Mutating a minibinder against a cyanobacterial DUF4332 protein

Target, a DUF4332 domain-containing protein from Cyanobacteriota: MQGKSWPINKLPRLDETTRSRLESLGIQTTEDLLKKGQTAAGKSAIAHHLQQKPQQINKWLIMADLARVESVGCDYCGLLLHGGIASIEQLSQMHPQKLHRQILKLQVSLFKRKDYCPPVETVQKWIQEAKQLIINN

Starting binder, 75 residues: NEEMLEAFLKAFLMFYNDDDPEEKRIGFIMLFNEAEEEEDLEALRKILDELEEDMTEEQKKEFKEFRKEIFSGSN

Modelled complex:
Amino acid sequence: MQGKSWPINKLPRLDETTRSRLESLGIQTTEDLLKKGQTAAGKSAIAHHLQQKPQQINKWLIMADLARVESVGCDYCGLLLHGGIASIEQLSQMHPQKLHRQILKLQVSLFKRKDYCPPVETVQKWIQEAKQLIINN
Amino acid sequence: NEEMLEAFLKAFLMFYNDDDPEEKRIGFIMLFNEAEEEEDLEALRKILDELEEDMTEEQKKEFKEFRKEIFSGSN
């Protein structure tokens, strides 16, 4: 699997109890999560083991996939999901100025803060790296 | 463009259909921001109509009130 892999506890909203339960399934990284969550049966087994709703597992799987883009990582995967981006393919097709504007609106709407919005150059890098992952796939 | 909107709507539904009020609020923000950016509001409206067709009657009632709130009665 191409792209960056992260310690699983770096994913948003993934607490220590969840990390420990994932570790007992042999899931220590975002790559491990993606591999075991590839199938509906795998997702269901993870959700059951964690005592979590299937949609929470889907959110973590999407964030783990987006985090394969190195400049997105675990710092921005949640923000992108909140912006309606659910795949690297989708990210790769975004117009940088539009995506930057959408992120700014999200920061104001969710956190009432503009100063956490990354500059447009960072957003451009996300899109370029996403395109590279698709090409190298 | 159609594929991009469909991907957005899948993400939206993960939040909108959550029982947690905070997650549903995120869904509201996602759709509101998308509606502000969408140059072809008729295309967005058509896709939302298609989503609604797969809902239960109770879900449809809630979703129609949700859409009115976002579009200020334009739907």

The site on the target was largely helical, with an uncharged stretch around Leu81, His82 and Gly84 and many basic residues, including Arg13, Lys53, Lys59, Arg101 and Lys105. The binder met it with its first two helices and the acidic loop between them. All structures and binding changes described here were computed, not measured.

Trial 1. Binding was modelled for E36W, which hurt it severely. Glu36, on the binder's second helix, had formed a salt bridge with the target's Lys105, and the variant could not be placed reliably. A bulky, neutral indole was probably a poor substitute for that charge pair.

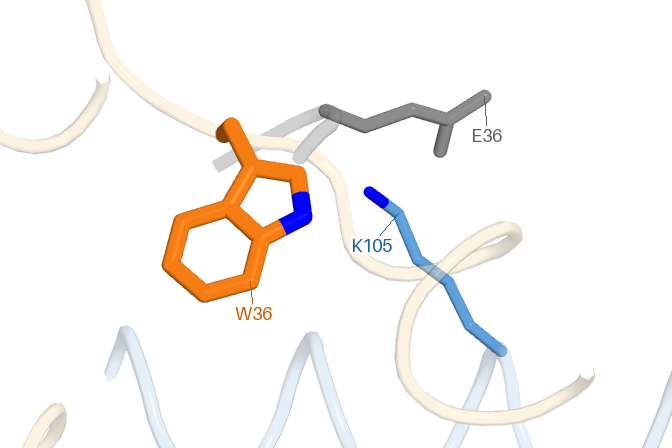
E36W overlaid on the earlier pose near Lys105, with the old side chain gray, the new one orange and target residues blue. Only one of the repeated predictions is pictured each time, with dashes for its possible hydrogen bonds; a bond that most other predictions lack is treated as absent in the text.

Trial 2. The prediction for R25P was a major setback. Arg25, in the second helix, had sat near the like charge of the target's Lys112, but removing it left no dependable binding pose. Proline lacks a backbone NH and may have distorted the helix.

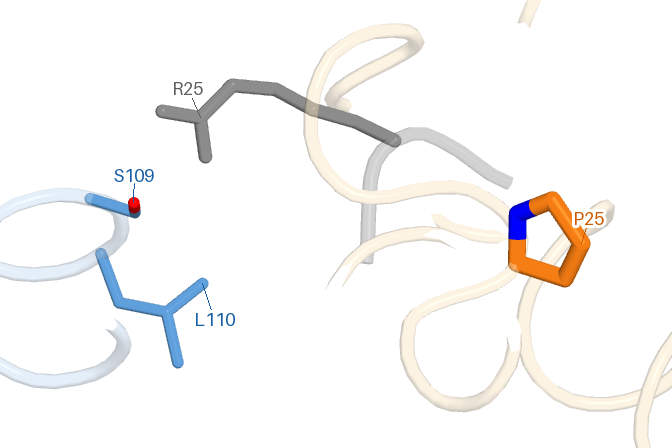
R25P overlaid on the earlier pose, beside the target's Ser109 and Leu110.

Trial 3. Against the target, the D18Q form was predicted to perform far worse than the starting binder. Asp18, in the loop, had paired with the target's Lys53 and Lys59. Glutamine cannot form salt bridges, which may explain why the variant's position became uncertain.

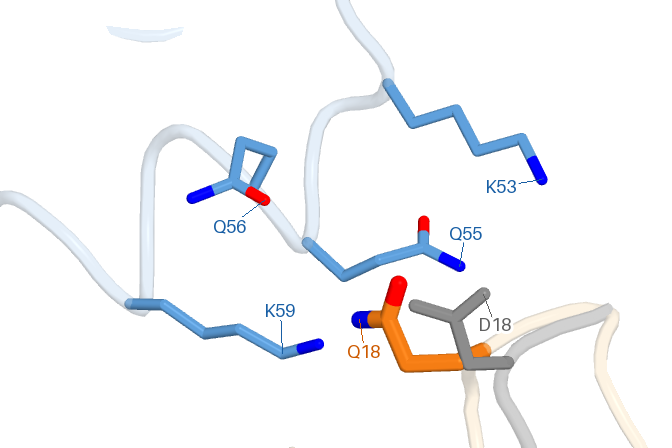
D18Q overlaid on the earlier pose, with the target's Lys53, Gln55, Gln56 and Lys59.

Trial 4. Calculations indicated that A7E/M14L favored complex formation, and both first-helix mutations were carried forward. Glu7 kept alanine's contact with the target's Gln90 and added a hydrogen bond to Ser87. Leu14 still lay against Asn58 and Lys59 but lost methionine's contact with Ile62. The binder's Arg25 also no longer sat close to Lys112. Neither mutation could be credited alone.

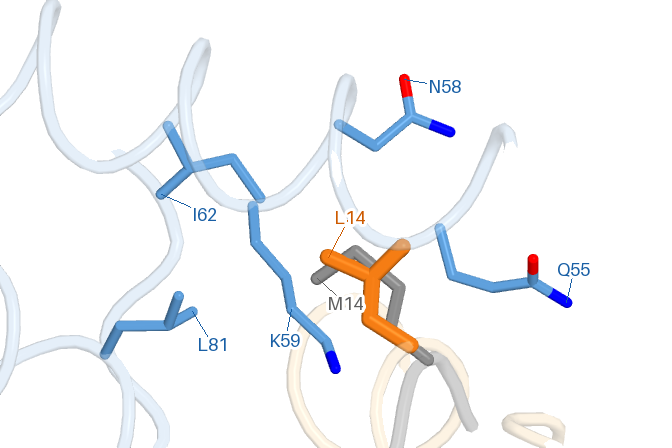
M14L with the target's Gln55, Asn58, Lys59, Ile62 and Leu81.

Trial 5. The N17I variant was predicted to be a much weaker binder than the best design so far, and had no reliable pose. Asn17, at the end of the first helix, had only grazed the target's Gln55, so its contacts did not explain the loss.

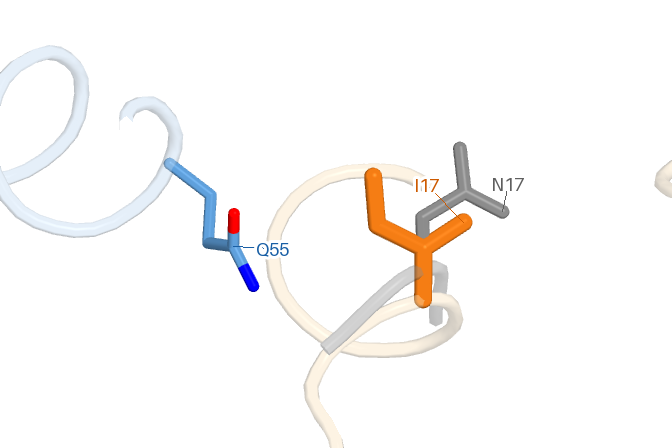
N17I near the target's Gln55.

Trial 6. A11I appeared detrimental to predicted binding. Ala11, on the first helix, had rested against the target's Gly84. Isoleucine reached Leu81 and Ala86 as well, but the binder's Glu7 lost hold of Ser87 and Gln90. The branched side chain may have wedged the helix away from a close fit.

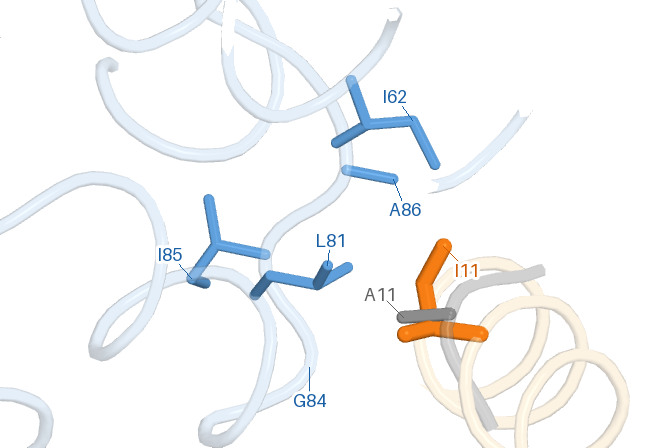
A11I with the target's Ile62, Leu81, Gly84, Ile85 and Ala86.

Trial 7. Binding was modelled for E37Q, which neither helped nor hurt, so the glutamate stayed. Glu37, on the second helix, had formed salt bridges with the target's Arg101 and Lys105. Glutamine instead touched Lys98 and hydrogen-bonded to Gln102, apparently an even trade.

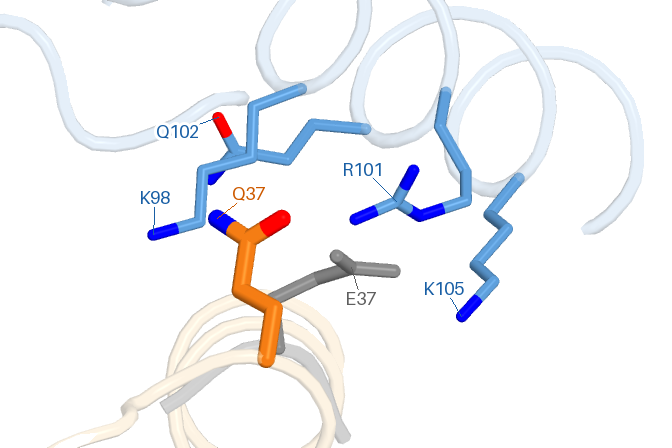
E37Q with the target's Lys98, Arg101, Gln102 and Lys105.

Trial 8. For D18T, the computed result was a setback. Threonine gave up the salt bridge to the target's Lys59 and merely brushed Gln55, while the neighboring binder residue Asp19 lost Lys53. As with D18Q, removing a negative charge from this loop seemed costly.

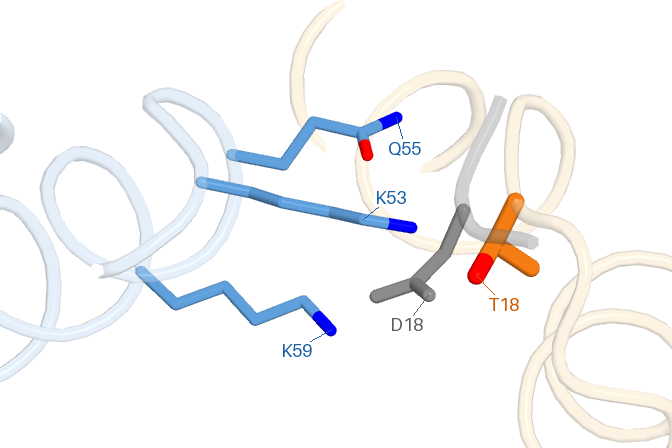
D18T with the target's Lys53, Gln55 and Lys59.

Trial 9. The R25F form performed worse in the model than the best design so far. By now Arg25 was donating a hydrogen bond to the backbone of the target's Ser109. Phenylalanine, whose side chain has no donor, found no lasting contact, and the binder's Glu7 also lost its bond to Ser87.

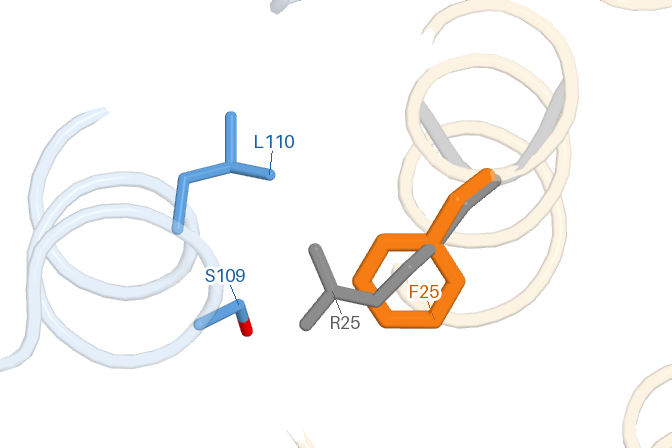
R25F near the target's Ser109 and Leu110.

Trial 10. Calculations indicated that K10W was neutral toward complex formation, and it was not kept. Lys10, on the first helix, had only skimmed the target's Ala86, whereas tryptophan lay against Asn58. This position seemed to have room for bulk without profiting from it.

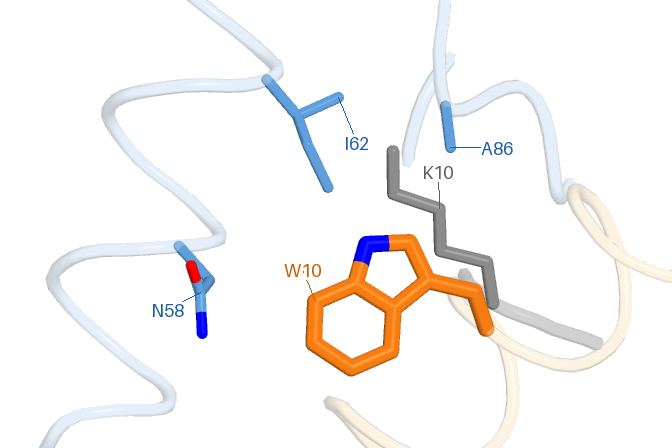
K10W with the target's Asn58, Ile62 and Ala86.

Trial 11. The E23S/E37Q variant was expected to bind far more weakly than the best design so far, and its placement was unresolved. Both second-helix glutamates had made salt bridges, Glu23 with the target's Arg13 and Lys59, and Glu37 with Arg101 and Lys105. Because E37Q alone had been neutral, suspicion fell on the short, uncharged Ser23, although a joint effect remained possible.

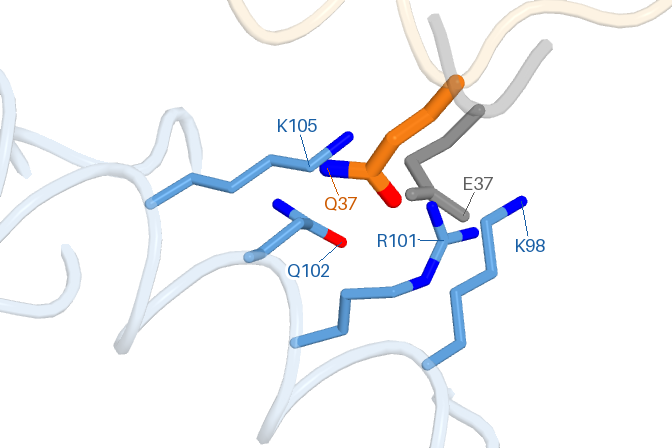
E37Q with the target's Lys98, Arg101, Gln102 and Lys105.

Trial 12. E7Q appeared inconsequential for predicted binding, and Glu7 was retained. Glutamine preserved both the hydrogen bond to the target's Ser87 and the contact with Gln90. With these neutral partners, the charge seemed dispensable.

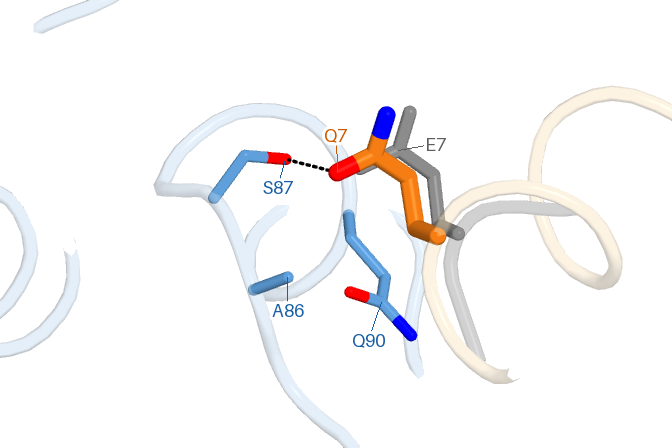
E7Q with the target's Ala86, Ser87 and Gln90.

Trial 13. Binding was modelled for D18E/D19Q, which hurt it badly and left no trustworthy pose. The loop's Asp18 had paired with the target's Lys59, and Asp19 with Lys53. Position 18 stayed acidic but grew longer, while position 19 lost its charge. Either change, or both, could have upset the pairing.

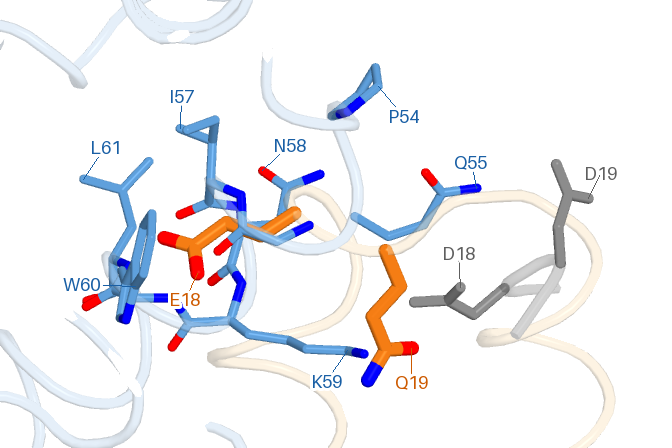
D18E/D19Q overlaid on the earlier pose, beside the target's Pro54 through Leu61.

Trial 14. The prediction for F15M was an improvement, and it was carried forward. Met15, on the first helix, touched the same target residues as phenylalanine had: Lys59, Leu81 and His82. The gains lay on the binder's second helix, where Glu23 hydrogen-bonded to His82, Ile29 reached Leu106 and Met30 reached Gly84, although Glu7 lost its bond to Ser87. Replacing a rigid ring with a flexible chain may have let that helix settle closer.

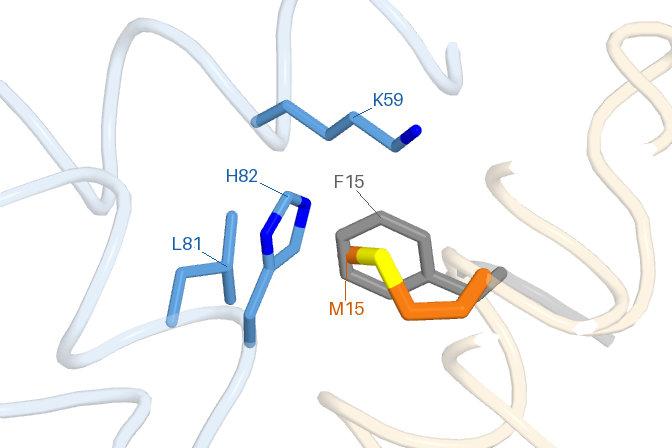
F15M with the target's Lys59, Leu81 and His82.

Trial 15. The R25K/N33F form was predicted to perform worse than the best design so far. On the second helix, Lys25 touched the target's Leu110 but lacked arginine's hydrogen bond to the Ser109 backbone, and Phe33 lay against Lys105 as asparagine had. The binder's Asp18 gained a salt bridge to Arg13 and Met30 touched Gly83, while Glu37 lost a hydrogen bond to Gln102. The lost backbone bond echoed R25F, but the two mutations could not be separated.

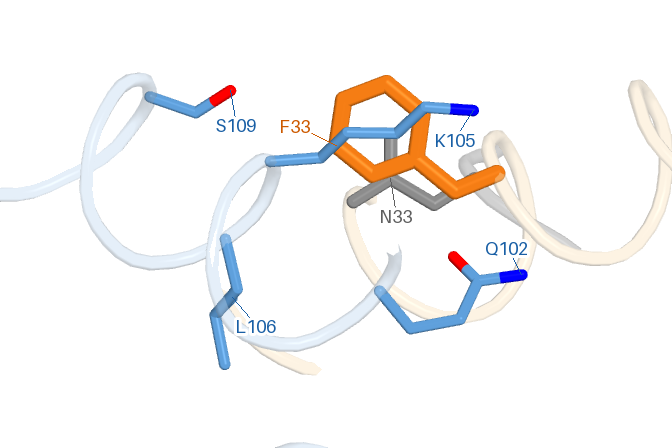
N33F with the target's Gln102, Lys105, Leu106 and Ser109.

Trial 16. Calculations indicated that I47E favored complex formation, and it was kept. Position 47, on the third helix, made no lasting target contact before or after. Elsewhere, the binder's Glu7 regained its bond to Ser87, Arg25 touched Leu110 and Glu37 lay against Arg101, while Met30 lost Gly84 and Glu37 lost its bond to Gln102. These shifts offered no clear explanation. Extra negative charge may have suited the basic site, or the helices may have repacked slightly.

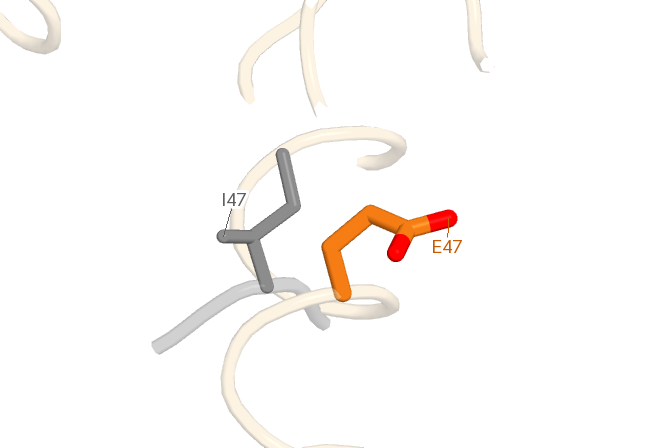
I47E, with no target residue close enough to be drawn.

The best design overall carried A7E/M14L/F15M/I47E. It was predicted to bind far better than the start, and its interface was modelled with confidence.

Final binder: NEEMLEEFLKAFLLMYNDDDPEEKRIGFIMLFNEAEEEEDLEALRKELDELEEDMTEEQKKEFKEFRKEIFSGSN

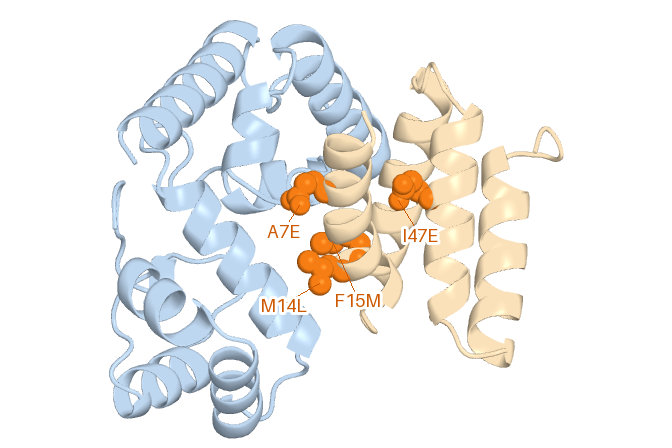
The final complex, with the target pale blue, the binder pale orange and the side chains that differ from the start as orange spheres.

For this target, the predictions favored acidic binder residues facing the basic ones: Asp18 at Lys59, Asp19 at Lys53, Glu23 at Arg13 and Lys59, and Glu36 at Lys105. Every variant that altered one of these fared worse, though positions 19 and 23 were changed only alongside others. Binder positions 7 and 37 accepted either glutamate or glutamine, and Glu47 was favored away from the interface.

Around the target's Leu81, His82 and Gly84, the predictions favored a close nonpolar fit, with small alanine at binder position 11 and flexible methionine at 15. Met4, Phe8, Leu14, Ile26, Ile29 and Met30 supplied further packing, though none was tested alone. Arginine was preferred at 25, where it reached the target's Ser109 backbone, and asparagine at 17. The changes to avoid were loss of charge in the loop, proline in the second helix, and bulky hydrophobic replacements at positions 11, 17, 25 and 36.